# Mutating a minibinder against 5-carboxymethyl-2-hydroxymuconate isomerase

The target was a bacterial 5-carboxymethyl-2-hydroxymuconate isomerase.

Target sequence: MPHFVVDCSAEILQHHSEEAIALQLHRVAAASDLFDIGDIKVRLNPYAKYLVGGKPEPFIHVFASIMQGRTIEQRAALSRAVVEKLVELFPHVPNIAMNVSEFEKATYCNRSMLQPPC

Starting binder sequence: GPSRSWSDAYADAARSLVALFPEKAGLYRADPERFKEEMLRELRERGRRAAGDPELAKAYASIVRRLGAVKPDPEEFEEFMAINRRVVEVALRR

Predicted structure:
């Protein structure tokens, strides 16, 4: 149920493969102990054209969406851990950030919730 | 005056880091703590000499801070160096 969507400049893929970046982010999310490992979803959207402050400077932004019920402190620790990993991998990229938003449990649905009653 | 992007300034400082590493190769396996201390000392000195180029000075400070957090063992140094070598390689292709 947690989603980590990485919007980024395609330039960063010259430094690490998309698969390696996704795996590293998966590992950081797993190490947080906030999620069932099998539920963690990571994907990248590399952009060929982009502006930061009016210039084509490299950037990385992670949009994380997780189920409600984690504390502010847990969400802040998650974003810090992910950003720290990205700074380690991409020290030349000045604009690296992450936000954490929540799903409302009452409006969330997945395939398993649709199991028919017997 | 002339300004440079963070990426260019970082690549220039990383080039210095990469050039220093092979000079100390024997030391980094034999005495990783001493290797780390000597590398930090040299990078700090280069950062001070770069005071007239603020982005370059900040780039040296960033490398010093990050290297300072690396555990003093060969595998950790190799991971740190591999990232910075790639930054230099990509910058040279431009």
């Amino acid at each position: 149920m947690p989603h980590f969507v990485v919007d980024c400049s395609a330039e960063i893929l010259q430094h690490h493969s998309e698969e390696a970046i996704a795996l590293q982010l998966h590992r950081v999310a797993a190490a947080s102990d906030l999620f069932d490992i099998g539920d963690i979803k990571v994907r990248l959207n590399p952009y060929a054209k982009y502006l930061v402050g009016g210039k084509p400077e490299p950037f990385i932004h992670v949009f994380a969406s997780i189920m409600q019920g984690r504390t502010i402190e847990q969400r802040a620790a998650l974003s810090r851990a992910v950003v720290e990993k990205l700074v380690e991998l991409f020290p030349h990229v000045p604009n690296i950030a992450m936000n954490v938003s929540e799903f409302e449990k009452a409006t969330y649905c997945n395939r398993s919730m649709l199991q028919p009653p017997c | 005056g002339p300004s440079r992007s963070w990426s260019d300034a970082y690549a220039d400082a990383a080039r210095s880091l990469v050039a220093l590493f092979p000079e100390k190769a024997g030391l980094y396996r034999a005495d990783p703590e001493r290797f780390k201390e000597e590398m930090l000392r040299e990078l700090r000195e280069r950062g001070r000499r770069a005071a007239g180029d603020p982005e370059l000075a900040k780039a040296y400070a960033s490398i010093v801070r990050r290297l300072g957090a690396v555990k003093p063992d060969p595998e950790e140094f190799e991971e740190f160096m591999a990232i910075n070598r790639r930054v230099v390689e990509v910058a040279l292709r431009r």

The structures and binding outcomes described here were all predicted by computation, and none was measured.

## Around the target's P91–H92 loop

In trial 1, S7→A + I83→A was computed to be strongly negative for binding against the starting design, which served as the reference. Binder S7, in helix 1, had hydrogen-bonded to the backbone of target H92, while I83, in helix 4, had rested against target E88, L89 and P91. Alanine offers neither the hydroxyl nor the bulk, so two supports probably went at once. The variant could not be placed reliably on the target.

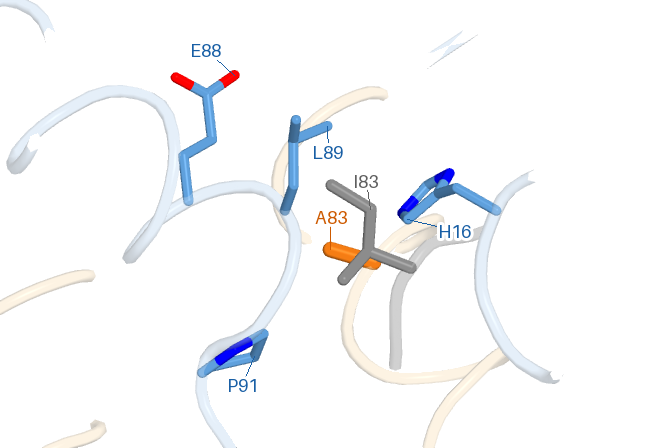
Binder I83→A near target E88, L89 and P91, with the old side chain gray, the new one orange and the target's residues blue. In every panel, a dashed line is a polar contact in that particular model; the discussion ignores those that don't recur across predictions.

Given R66→K + I83→V + V87→D, trial 2 was expected to fall far short of the reference, and no dependable binding mode emerged. Binder R66 had hydrogen-bonded to the backbone of target E88, and binder V87 had lain against target H92. Lysine and valine shortened two contacting side chains, while aspartate put a charge at a nonpolar contact. Any of these could have hurt.

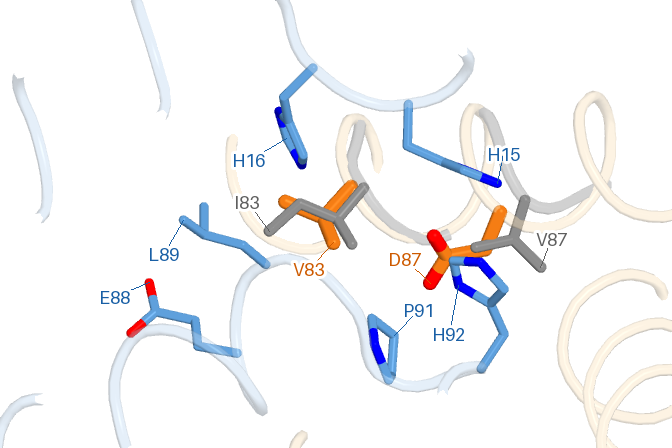
Binder I83→V + V87→D, overlaid on the earlier pose, near target E88, L89, P91 and H92.

With S7→N + R66→Q + I83→Q + V87→K in trial 3, the modelled association deteriorated sharply, leaving the binder's position uncertain. Both aliphatic residues facing the target's L89–H92 stretch had become polar, which plausibly made them costlier to bury. The side chains behind two hydrogen bonds had changed as well.

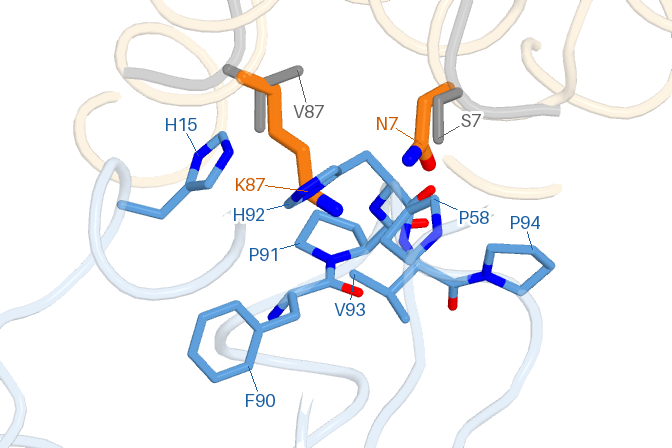
Binder S7→N + V87→K, overlaid on the earlier pose, near target P58, P91, H92 and P94.

With I83→T + V90→P, trial 4 ranked far below the reference in predicted binding and gave no trustworthy complex. Binder V90 had covered target Q14 and H15. Proline lacks the amide hydrogen that a helix uses and may have distorted helix 4, while threonine offered less nonpolar surface to target L89 and P91.

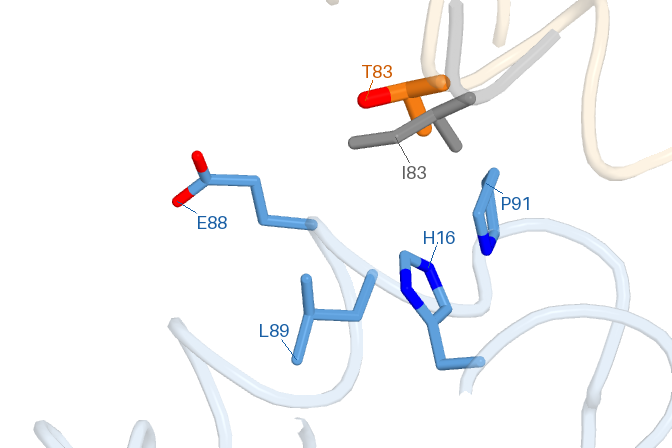
Binder I83→T near target H16, E88, L89 and P91.

In trial 5, W6→Y + S7→T was computed to be positive for binding and became the reference. Binder Y6 kept tryptophan's contacts with target H92 and P94, though not its hydrogen bond to the P91 backbone. T7 preserved serine's bond to the target H92 backbone and added packing against P58 and H92, presumably through its extra methyl group. Binder R94 also gained a salt bridge with target E11. Neither mutation was tried alone, so I could not divide the credit.

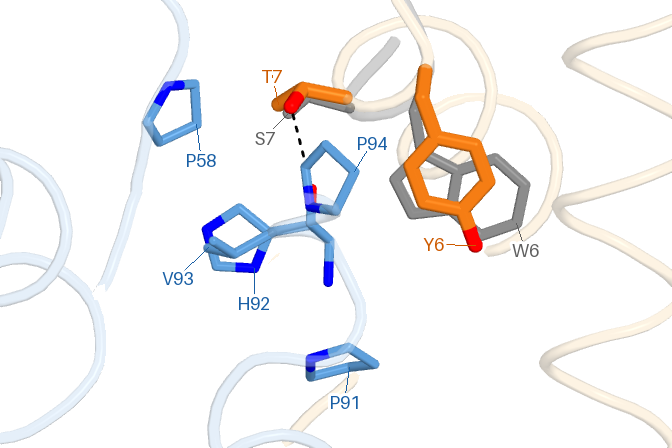
Binder W6→Y + S7→T near target P58, P91, H92 and P94.

## The rim and center of the interface

Given S5→Y + N84→V + V87→Q + R94→N, trial 6 was expected to bind far less well than the reference, and its placement was unresolved. Binder S5 and N84 had only grazed target E57 and P91, respectively. I was therefore more suspicious of the polar glutamine facing target H92 and of losing the charge that had paired with target E11.

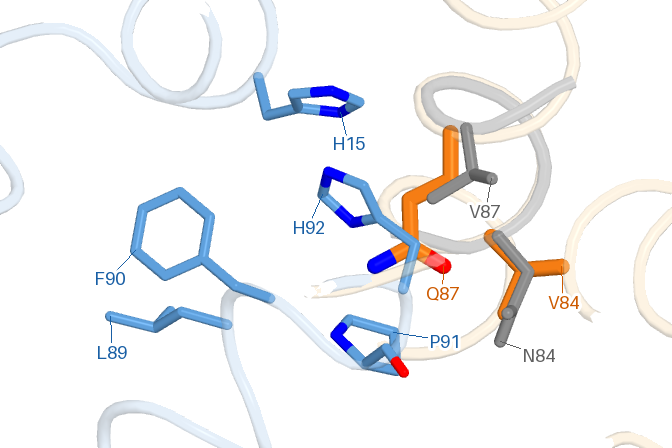
Binder V87→Q + N84→V, overlaid on the earlier pose, near target H15, P91 and H92.

With R49→E + E55→Q + S62→M in trial 7, the predicted association improved, and all three mutations were carried forward. Binder positions 49 and 55 had no persistent target contact before or after. Neither had S62, but methionine reached from helix 3 to the target's V87, a natural hydrophobic pairing and a plausible source of the gain. Meanwhile, binder Y6 picked up a hydrogen bond to the target P91 backbone, and binder R66 lost touch with that proline.

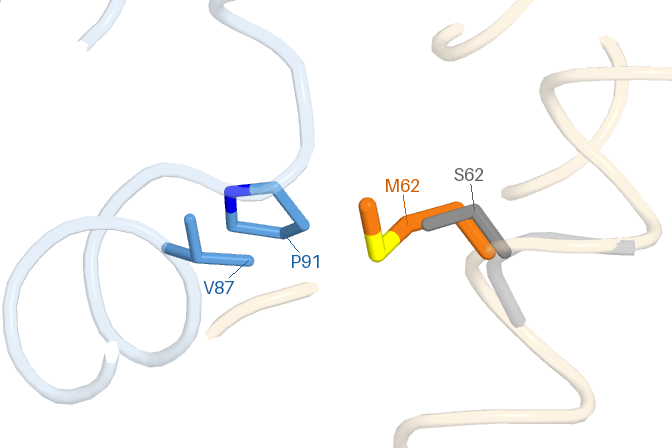
Binder S62→M near target V87 and P91.

With Y6→W + I83→Y + V90→S, trial 8 ranked far below the reference in predicted binding. Binder W6 made the same contacts as tyrosine. Y83 kept target P91 but traded L89 for H15 and a hydrogen bond to H92, while S90 merely brushed target Q14. Binder T7 lost its packing against H92, and M62 moved from target V87 to P91. Although binder R66 regained its starting contacts, the new hydrogen bonds apparently did not repay the disturbed packing.

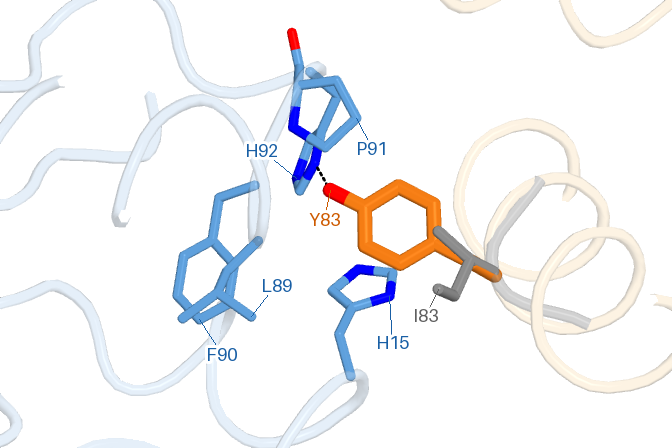
Binder I83→Y near target H15, L89, P91 and H92, with the old binder overlaid on the new pose.

In trial 9, Y6→W + N84→E was computed to be negative for binding relative to the reference. Binder W6 again matched tyrosine's contacts, and binder E84, like the asparagine, only skimmed target P91, so the local contacts did not explain the decline. Farther away, binder M62 left target V87 for P91, which binder R66 also touched, perhaps reflecting a shift in how the binder sat.

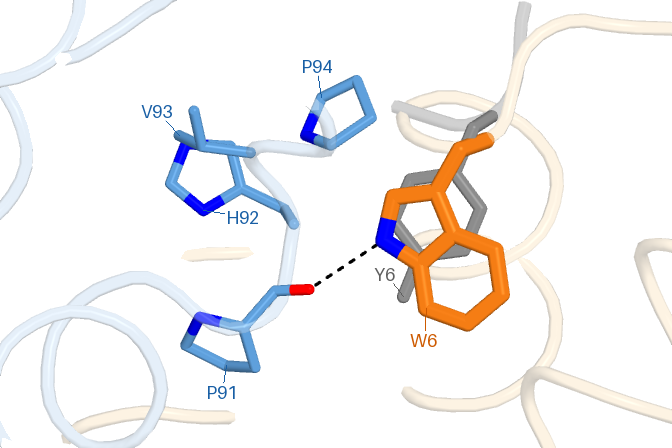
Binder Y6→W near target P91, H92, V93 and P94.

## Helix 1 and the contacts on helices 3 and 4

Given Y6→K + T7→W + V90→N, trial 10 was expected to fall well short of the reference and yielded no credible docking. Lysine removed the ring lying against target H92 and P94. Tryptophan replaced a small hydrogen-bonding residue with one probably too large for the space by target P58, and asparagine made the contact facing target Q14 and H15 polar.

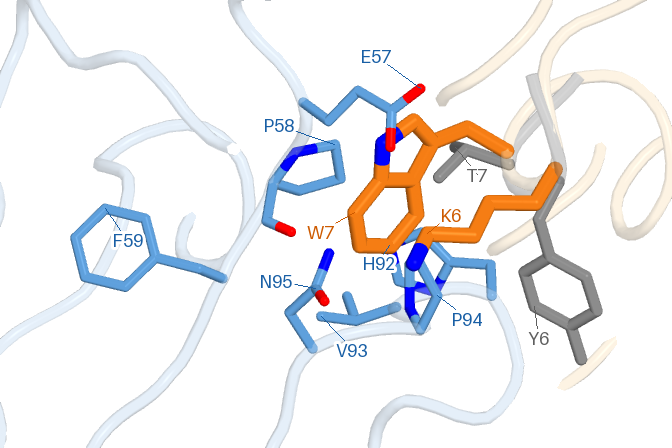
Binder T7→W + Y6→K, overlaid on the earlier pose, near target P58, H92 and P94.

With Y10→R + R66→L + V87→L in trial 11, the modelled association deteriorated severely, and no new contacts could be trusted. Binder Y10 had leaned on target P91 and H92, binder R66 on E88, and binder V87 on H92. Aromatic rings sit well against proline and histidine, making the lost tyrosine a reasonable suspect, although either leucine might also have fitted poorly.

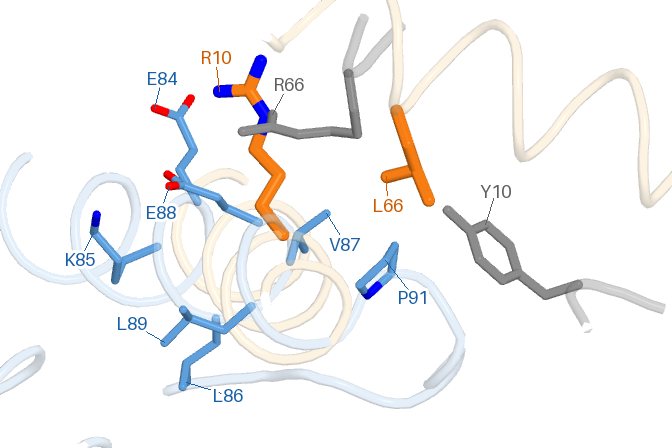
Binder Y10→R + R66→L, overlaid on the earlier pose, near target V87, E88 and P91.

With Y6→W + V90→K, trial 12 was predicted to rank far below the reference as a binder. Both positions kept their partners, but binder T7 lost target P58, and M62 exchanged target V87 for P91, as it had whenever tryptophan returned. The drop was larger than in trial 9, hinting that lysine was a poor substitute for valine even while touching target Q14 and H15.

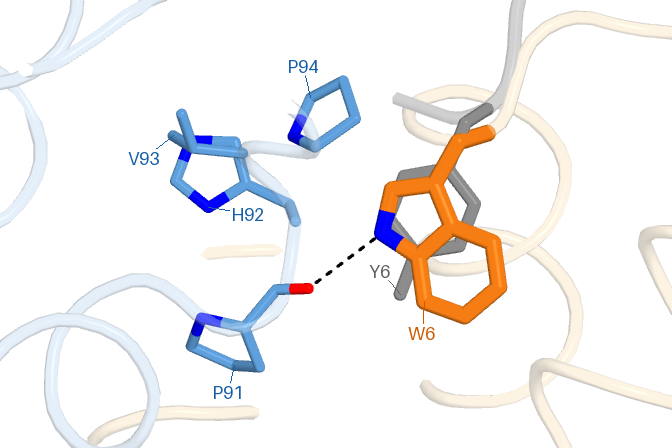
Binder Y6→W beside the target loop from P91 to P94.

In trial 13, Y6→A + R66→N + I83→L was computed to be heavily negative for binding, with no well-defined complex. Alanine stripped away the ring facing target H92 and P94, and asparagine shortened the reach toward target E88. Leucine kept position 83 hydrophobic, but in that company I could not tell whether its different branching was tolerated.

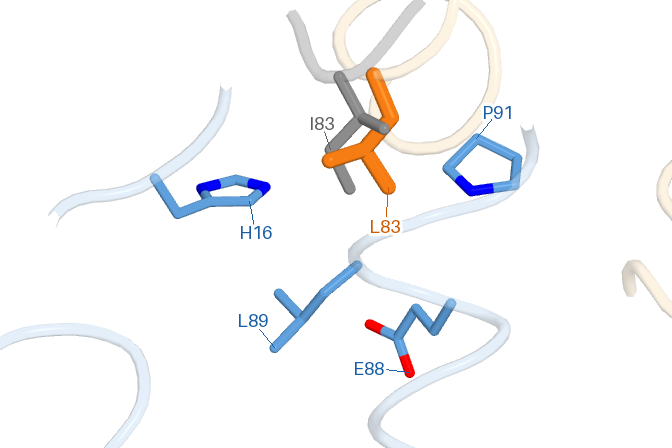
Binder I83→L near target H16, E88, L89 and P91.

Given T7→S + R48→A + E79→S + V90→E, trial 14 was expected to trail the reference by a wide margin. Binder S7 retained the hydrogen bond to target H92 but lost threonine's packing against P58 and H92, consistent with a useful role for the methyl group. Binder E90 still lay against target Q14 and H15, possibly at the cost of partly desolvating a charge. Positions 48 and 79 made no lasting target contact in either form.

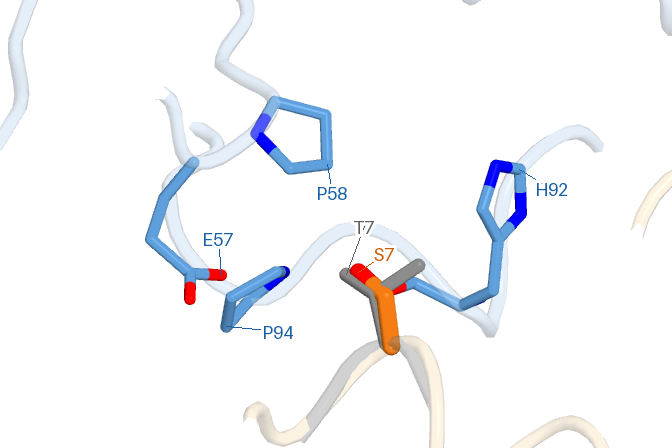
Binder T7→S near target E57, P58, H92 and P94.

## Facing the target's helices

With Y6→M + R86→N + V87→H in trial 15, the predicted association weakened greatly, and the binder's orientation was left in doubt. Binder R86 had stretched to target H15, probably beyond asparagine's reach. Histidine put a larger, more polar group where valine had met target H92, and position 6 again lost its aromatic ring.

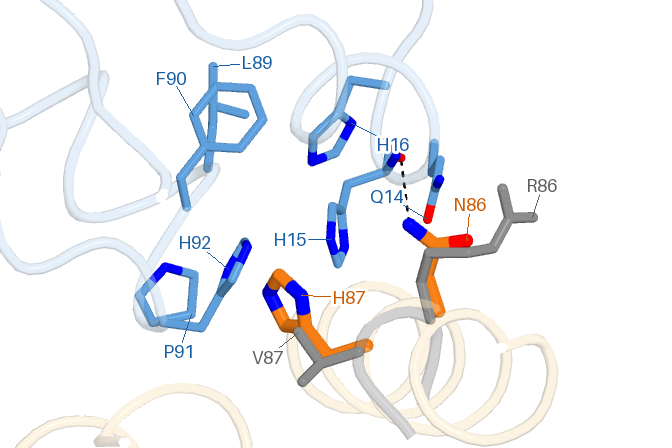
Binder V87→H + R86→N near target Q14, H15, P91 and H92.

With R66→I + A69→R + V70→A + E76→L, trial 16 ranked above the reference in predicted binding and replaced it. Binder I66 kept the contact with target E88 and joined M62 against target V87. Where A69 had made no steady contact, R69 formed a salt bridge with target E84, as did the unmutated binder R65. Positions 70 and 76 stayed out of regular contact. Helix 3 now offered hydrocarbon to the target's valine and positive charge to its glutamate, a match that plausibly explained the gain.

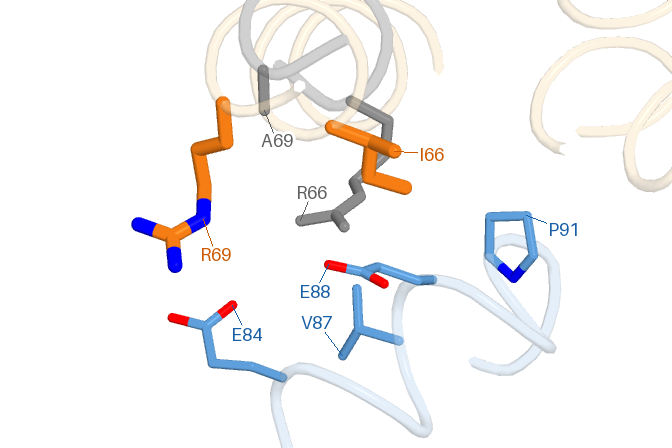
Binder R66→I + A69→R near target E84, V87, E88 and P91.

In trial 17, S5→H + Y10→M + R69→Y + I83→F was computed to be strongly negative for binding against that reference, with no reliable arrangement of the partners. Binder S5 had scarcely met target E57, but the other mutations affected established contacts. Methionine removed a ring from target P91 and H92, tyrosine could not form the salt bridge with target E84, and phenylalanine may have crowded target L89 and P91.

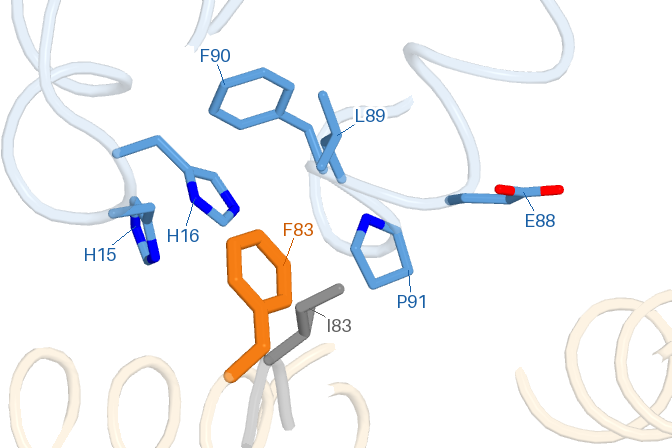
Binder I83→F, overlaid on the earlier pose, near target H15, E88, L89 and P91.

## The whole interface

The best design came from trial 16 and was predicted to bind far better than the start. It carried W6→Y + S7→T, then R49→E + E55→Q + S62→M, and then R66→I + A69→R + V70→A + E76→L.

Final binder sequence: GPSRSYTDAYADAARSLVALFPEKAGLYRADPERFKEEMLRELRERGREAAGDPQLAKAYAMIVRILGRAKPDPELFEEFMAINRRVVEVALRR

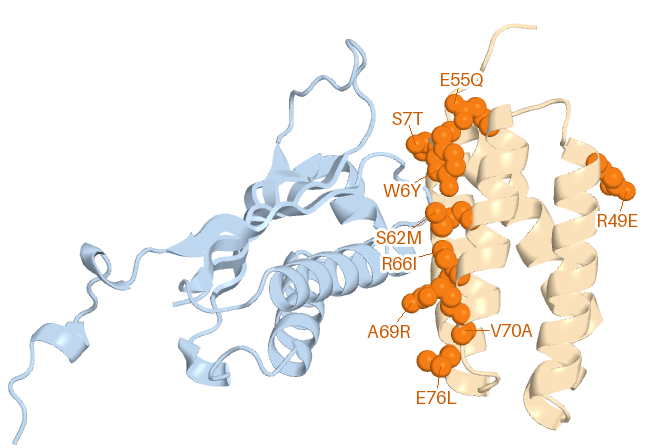
The final complex, with the target pale blue, the binder pale orange and the side chains that differ from the start as orange spheres.

The final interface was modelled with confidence, though every mutation came in a group, so preferences at single positions remained inferences. Around the target's P91–P94 loop, the predictions favored tyrosines at binder positions 6 and 10, a threonine at 7 bonding to the H92 backbone, and compact, branched hydrophobic residues at 83 and 87. Beside target Q14 and H15, they favored keeping binder R86 and V90. Along helix 3, they favored nonpolar side chains at 62 and 66 against target V87, and arginines at 65 and 69 against target E84, although binder R65 also lay near the like charge of target R80.

The predictions disfavored variants that removed the helix 1 aromatics, restored tryptophan at 6, changed the size or shape of I83, or put polar or charged residues at binder positions 83, 87 or 90, or proline at 90. Overall, they rewarded keeping a close, largely nonpolar fit around the target's loop while extending the interface onto the neighboring helix.